# Sequence substitutions in a minibinder for methionine aminopeptidase

The target is methionine aminopeptidase from unclassified Candidatus Omnitrophota.

Target sequence: MISLKSKREIQLMRQAADVLKLVFQEVHKHIRPGIATDELDQFAEKVIRDAGAEPAFKGYRGFPKTACISVNEEVVHGIPGNRILKEGDIISFDIGARVQGYYADAARTWPVGTVTKDEMLLIKTAKDALDAGLAAYKPGCRIGDLAEAIQKLIESRGFQVVREYVGHGIGRAIHEDPQVPNYGKAGQGARIQPGMVLAIEPMVTQGNCAVEILQDGWTVVTKDRKPASHYEDDIAFSEEGFVILTRDEPDVSV

Starting binder sequence: MITKSEKEKLNSAMKELDKLFFANPDITEKEIIAVMKKHGMNDEEVEKILPMVFFRFGWERDR

Folding the sequences together gives this model.
Amino acid sequence: MISLKSKREIQLMRQAADVLKLVFQEVHKHIRPGIATDELDQFAEKVIRDAGAEPAFKGYRGFPKTACISVNEEVVHGIPGNRILKEGDIISFDIGARVQGYYADAARTWPVGTVTKDEMLLIKTAKDALDAGLAAYKPGCRIGDLAEAIQKLIESRGFQVVREYVGHGIGRAIHEDPQVPNYGKAGQGARIQPGMVLAIEPMVTQGNCAVEILQDGWTVVTKDRKPASHYEDDIAFSEEGFVILTRDEPDVSV
Amino acid sequence: MITKSEKEKLNSAMKELDKLFFANPDITEKEIIAVMKKHGMNDEEVEKILPMVFFRFGWERDR
């Protein structure tokens, strides 16, 4: 059930991941008050196609755009459109690309202008939680070991973990087995083996973690309308440990 | 776009599907549709809304 990727397959996934790094560089330059989320989507699509890759999300199970762009209380699956970013917004940008039949999937959350200290901590916590999960990795460990570490980091900062949406395997399909929850108990879940590639994606809420889907049928929002953040990387595991395929270096905070 | 009634049916069904999927990740499309109908969706609504539900749960192994 769980696909183990060869070194050649991981190299193709790295090529897809490199495209997403270019997308983040281009999109981040244009994040400012006054830009429409659909303009960011158009930049992302142009970068992907100019690199000779395919947008992974457009048409995927009927999703209508290239990126998922989720603002403030929108957790995931926000549809790019006429919404204009404004000072103090929190934007989560989720993007996928396909190269030679293999996928990459990644997401970043950024402030638009100045946000509060607590909002900046919310933004940083999704990334820090992912890093805490990876820090728990040891050869032969299980997904629950990473998931528990993710959950503990988030909750230690007074935030909550979205339960209904989880990370996943990735390869020749965007979503493959196994599930990679952002909560759990150490020692549970599938054993992490060389050749697994996992999309690990914490989704963090400032307030209560309860969510609902909006009338567009896609956009997921917090029920209390408090902001959320989302961070996602594709992680390739091997005999030598792991590599973060989608991570730009060094990370830029603030 | 979905109507307000469809949105409420969708959110109601998603709560049950979350529990079922967590307990059994091998939940089938037939089982998903059954839950959607249990929560008040007719065949037309199911056809319209299933892609959105499947975006979240319809994993795998497809091509």

All structures and substitution effects here come from a model's predictions of the interface, not from measurements.

## Trial 1: Arg56→His

In helix 3 of the binder, Arg56 lies against target Glu164 and Tyr165, hydrogen bonding to Tyr165 and the Glu164 backbone. Replacing it with histidine is computed to be strongly favorable, and this variant becomes the parent sequence, the basis for further changes.

His56 keeps a bond to target Tyr165, adds bonds to His77 and the Gly217 backbone, and nestles against Ile213 and Trp218. A compact ring that can donate and accept hydrogen bonds probably suits this partly aromatic pocket better than a long, charged chain.

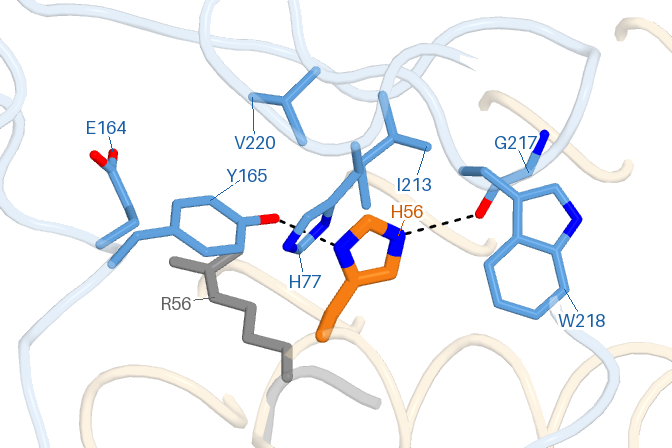
Arg56→His, with the old side chain gray, the new one orange, and target residues including His77, Tyr165, Gly217 and Trp218 blue. Throughout, dashed lines are the polar contacts of just the one model drawn; the description keeps to bonds found in a majority of the models.

## Trial 2: Thr3→His and Met52→Ile

Binder Thr3, in the N-terminal loop, only grazes target Gln215, while Met52 in helix 3 rests on target Gly217 and Trp218. Together the substitutions are computed to be strongly unfavorable, so neither is kept.

Both new residues touch the same partners as before, leaving the result unexplained by contacts. Isoleucine's branching near the backbone may fit the helix poorly, but its effect cannot be separated from that of His3.

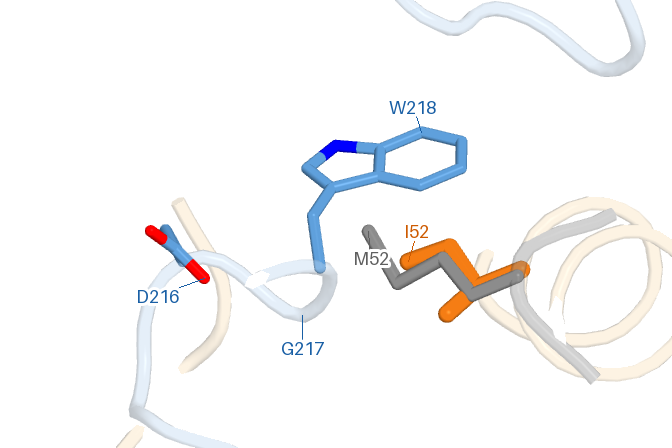
Met52→Ile beside target Asp216, Gly217 and Trp218.

## Trial 3: Trp59→Glu

Trp59, in the binder's C-terminal loop, makes a backbone hydrogen bond to target Arg61. Glutamate here is computed to be highly unfavorable, and the parent sequence stands.

The backbone bond survives, but neighboring binder Glu60 loses its hydrogen bond to target Tyr60. The bulky indole may help position the loop in a way that a smaller, charged side chain cannot.

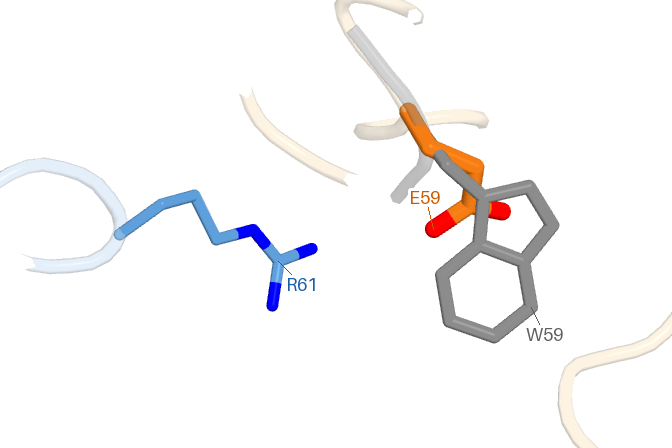
Trp59→Glu beside target Arg61.

## Trial 4: Lys7→Tyr

Lys7, in binder helix 1, lies along target Leu214 and Gln215. The change to tyrosine is computed to be unfavorable by a wide margin, so lysine stays.

Tyr7 retains those partners, reaches target Ile213 and hydrogen bonds to Glu212, but binder Met1 loses contact with target Asp216. The rigid ring may disturb the N-terminus, or a positive charge may matter near these acidic residues. Extra local contacts need not improve the whole interface.

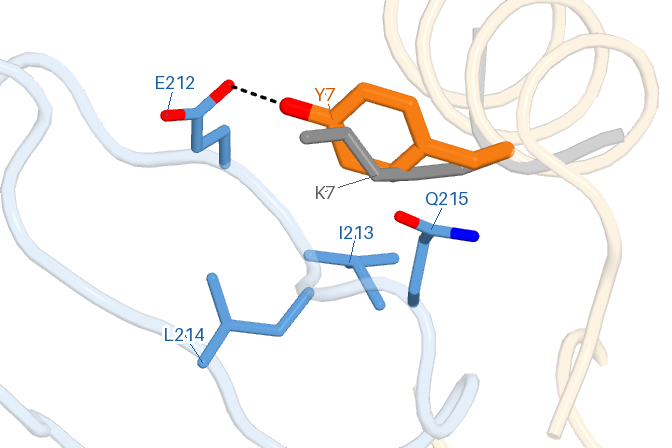
Lys7→Tyr with target Glu212, Ile213, Leu214 and Gln215.

## Trial 5: Gly58→Tyr

Gly58 follows binder helix 3 and makes only faint contact with target Tyr60 and His175. Introducing tyrosine is computed to be strongly unfavorable, and the variant is set aside.

Tyr58 hydrogen bonds to target His77 and presses against His168 and His175, while binder Phe22 loses contact with target Pro181. Accommodating a stiff ring among these histidines may shift how the binder sits.

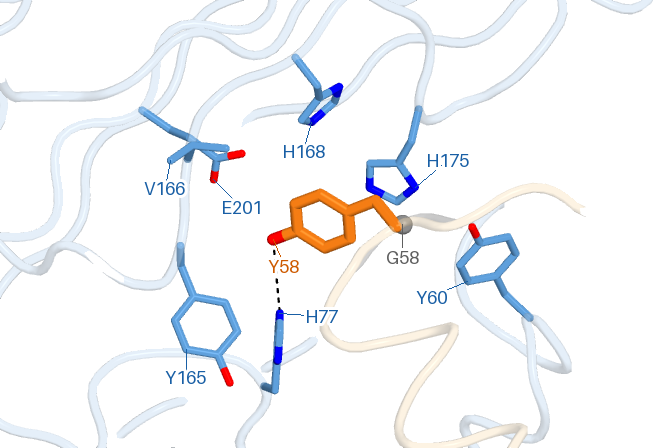
Gly58→Tyr among target residues including Tyr60, His77, His168 and His175.

## Trial 6: Met1→Asn and Phe55→Met

The binder's N-terminal Met1 touches target Gln215 and Asp216. Phe55, in helix 3, occupies a pocket lined by target Tyr60, Arg61, Phe63, His77 and Trp218. This pair of substitutions is computed to be very unfavorable and is dropped.

Asn1 only brushes its partners, whereas Met55 still reaches the same pocket residues. Looser terminal packing or the loss of a ring in aromatic surroundings could each be responsible.

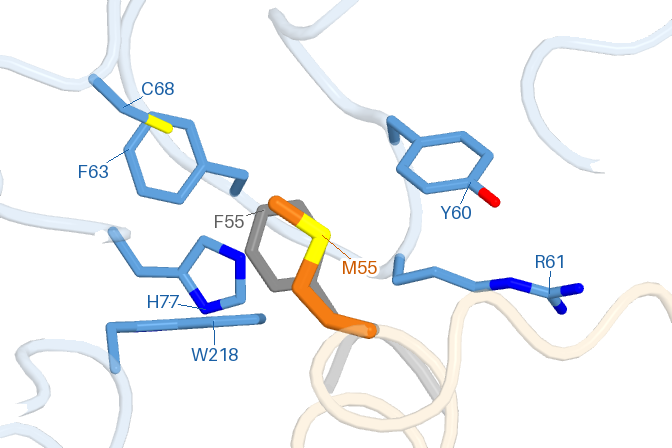
Phe55→Met with target Tyr60, Arg61, Phe63, Cys68, His77 and Trp218.

## Trial 7: Glu60→Ile

Binder Glu60, in the C-terminal loop, hydrogen bonds to target Tyr60. Isoleucine is computed to be roughly neutral, so the parent sequence keeps glutamate.

Ile60 gives up that bond and leans on target His175 and Glu176. The new packing may offset the lost polar interaction.

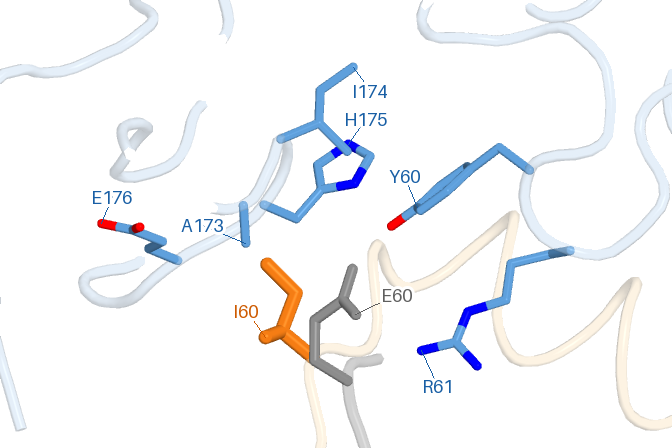
Glu60→Ile near target residues including Tyr60, His175 and Glu176.

## Trial 8: Asp18→His and Phe21→Lys

Both positions lie in binder helix 1. Asp18 sits against target Glu164, and Phe21 contacts target Gln179 through packing and a backbone hydrogen bond. The combination is computed to be favorable, and both substitutions enter the parent sequence.

His18 hydrogen bonds to the target Glu164 backbone and also touches Tyr165, while Lys21 preserves the Gln179 contacts. Binder Phe22 and Glu60 gain packing too. Removing a negative charge beside Glu164 is a plausible benefit, though neither substitution can be credited alone.

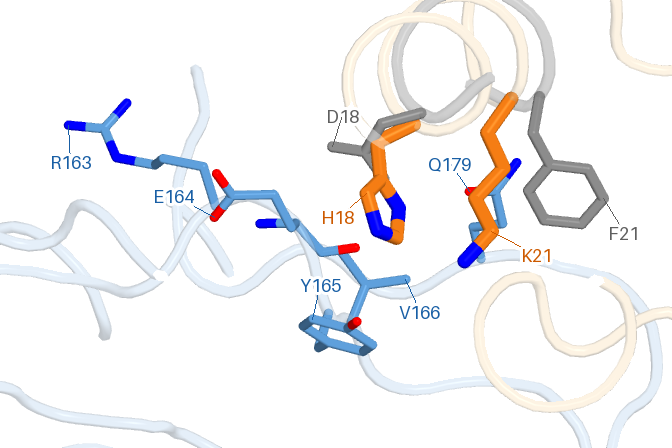
Asp18→His and Phe21→Lys with target residues including Glu164, Tyr165 and Gln179.

## Trial 9: Ile2→Leu

Near the binder's N-terminus, Ile2 rests against target Gln215 and holds it through backbone hydrogen bonds. Switching to leucine is computed to make little difference, and Ile2 remains.

Leu2 keeps these interactions and also touches target Gly217. A contact that relies on the backbone probably tolerates such similar side chains.

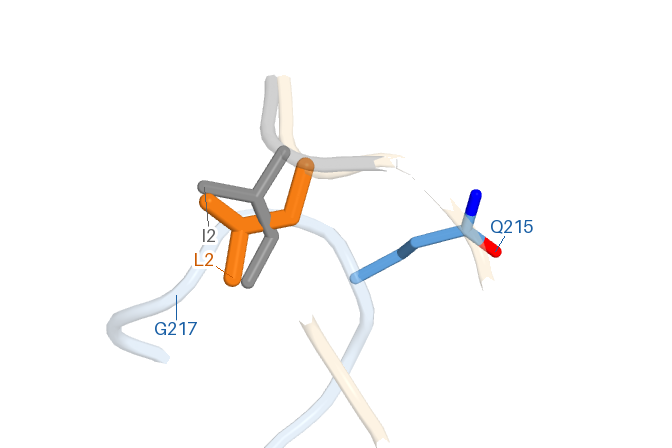
Ile2→Leu beside target Gln215 and Gly217.

## Trial 10: Phe55→Trp

Binder Phe55 still sits among target Tyr60, Arg61, Phe63, His77 and Trp218. The larger ring is computed to be about neutral and is not carried forward.

Trp55 additionally reaches target Phe57 and Cys68 and hydrogen bonds to His77, but binder Asp62 loses its salt bridge to target Arg61. The pocket appears to accept either aromatic residue, with gains and losses perhaps balancing.

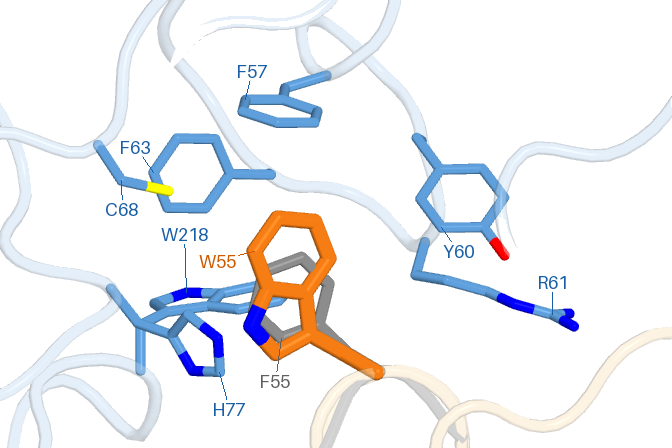
Phe55→Trp amid target residues including Phe57, Phe63, Cys68, His77 and Trp218.

## Trial 11: Phe57→Leu

The binder's own Phe57, in helix 3, has no persistent contact with the target. Leucine is computed to be favorable and joins the parent sequence.

Leu57 has no lasting target partner either. Elsewhere, binder Phe22 gains a backbone hydrogen bond to target Gln179, while some packing against target Gln179 and Ala173 disappears. These shifts do not clearly explain the gain, which may arise from packing within the binder.

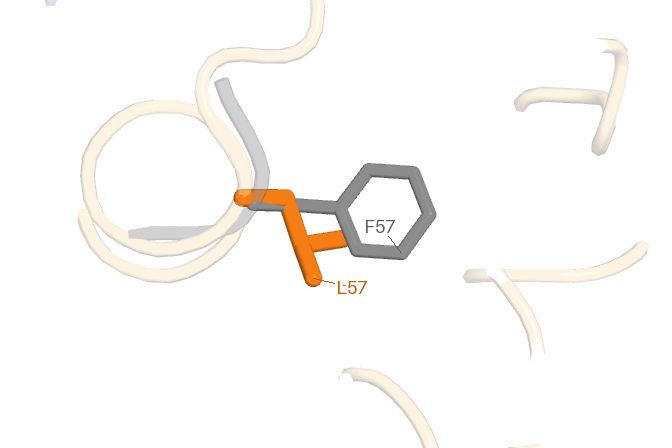
Phe57→Leu in the binder, with no target residue near enough to show.

## Trial 12: Gly58→Arg

Binder Gly58 lies at the start of the C-terminal loop, just skimming target Tyr60 and His175. With arginine, the effect is computed to be essentially neutral, and glycine is retained.

Arg58 forms a salt bridge with target Glu201, hydrogen bonds to the Val166 backbone and touches His175. Unlike tyrosine, it is flexible and complements a nearby charge, which may repay the cost of fitting a large side chain here.

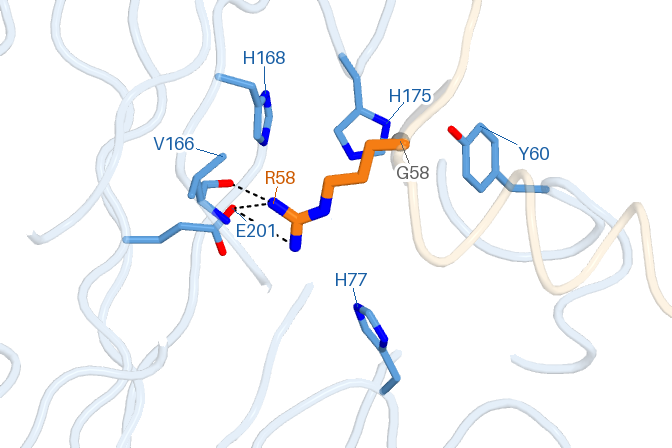
Gly58→Arg with target residues including Val166, His175 and Glu201.

## Trial 13: His18→Tyr and Phe54→Gln

His18 in binder helix 1 touches target Glu164 and Tyr165 and bonds to the Glu164 backbone. Phe54 in helix 3 lies against target Arg61. Changing both is computed to be close to neutral, leaving the parent sequence as it is.

Tyr18 keeps the packing but hydrogen bonds to target Tyr165 instead, and Gln54 adds a hydrogen bond to target Arg61. Both sites may be tolerant, although opposing effects could also cancel.

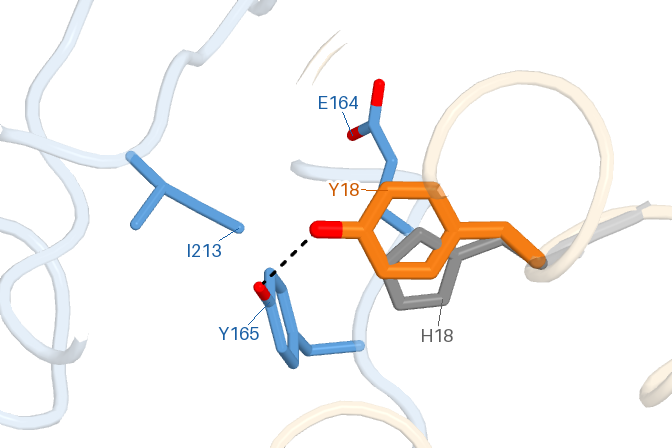
His18→Tyr beside target Glu164, Tyr165 and Ile213.

## Trial 14: Met52→Val and His56→Ile

In binder helix 3, Met52 covers target Gly217 and Trp218. His56 contacts target Tyr165, Ile213 and Trp218, with hydrogen bonds to Tyr165 and the Gly217 backbone. The paired change is computed to be unfavorable and is discarded.

Val52 no longer reaches Gly217, and Ile56 loses the hydrogen bonds and the Trp218 contact. Either loss could matter, as could placing β-branched residues in the helix.

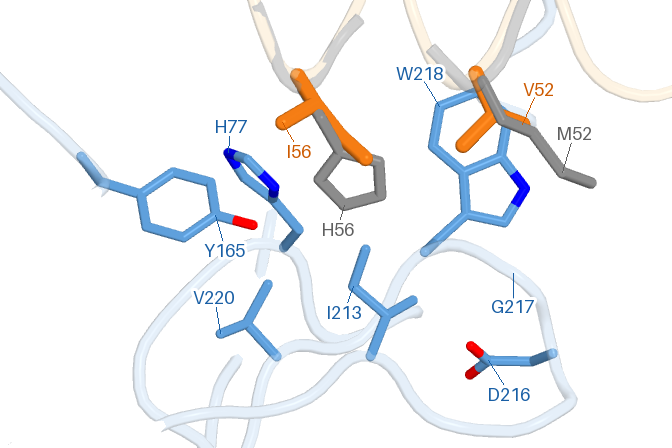
Met52→Val and His56→Ile with target residues including Tyr165, Ile213, Gly217 and Trp218.

## Trial 15: Lys7→Arg

Lys7 in binder helix 1 still runs alongside target Leu214 and Gln215. Arginine is computed to be neither favorable nor unfavorable, so lysine is kept.

Arg7 preserves that packing and adds a salt bridge to target Glu212 and a hydrogen bond to the Ile213 backbone. It also approaches target Arg225, where repulsion may cancel those gains.

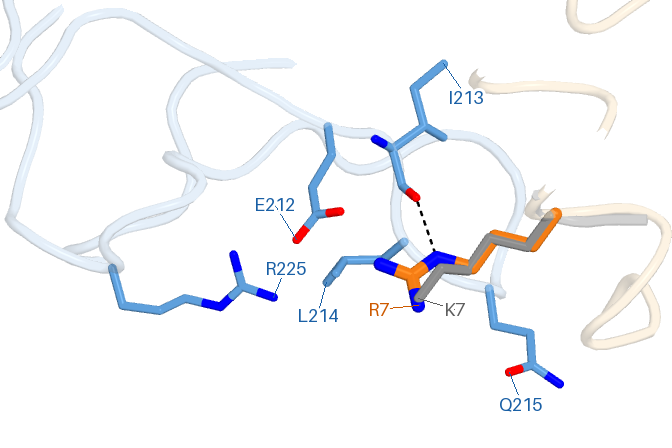
Lys7→Arg with target Glu212, Ile213, Leu214, Gln215 and Arg225.

## What the predictions favor

The best design is the parent sequence from trial 11, carrying Asp18→His, Phe21→Lys, Arg56→His and Phe57→Leu. It is computed to be far more favorable than the start, with a confidently predicted interface.

Final binder sequence: MITKSEKEKLNSAMKELHKLKFANPDITEKEIIAVMKKHGMNDEEVEKILPMVFFHLGWERDR

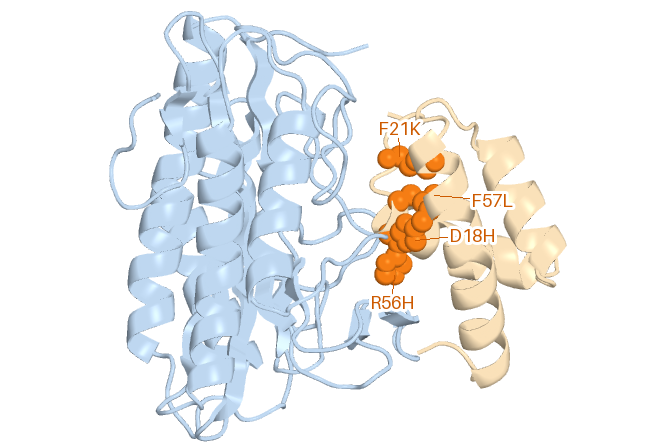
The final complex, with the target pale blue, the binder pale orange and the substituted side chains as orange spheres.

The predictions favor a binder whose helix 3 places histidine at position 56, bonding to target Tyr165 and Gly217, and an aromatic ring at 55, in the pocket beside target Trp218. Methionine is the safer choice at 52, though its replacements appear only in paired changes. Leucine is preferred to phenylalanine at 57, apparently for indirect reasons.

In helix 1, they favor a flexible, positive side chain at 7, and His18 with Lys21 facing target Glu164 and Gln179. Binder Leu10, Asn11 and Met14 also contact target Ile213, but remain untested. In the loops, Trp59 is worth preserving, while position 2 accepts leucine and position 60 accepts isoleucine.

The predictions argue against tyrosine at binder positions 7 or 58, arginine at 56 and glutamate at 59. Added contacts alone are a poor guide, since several variants gain them without any computed benefit.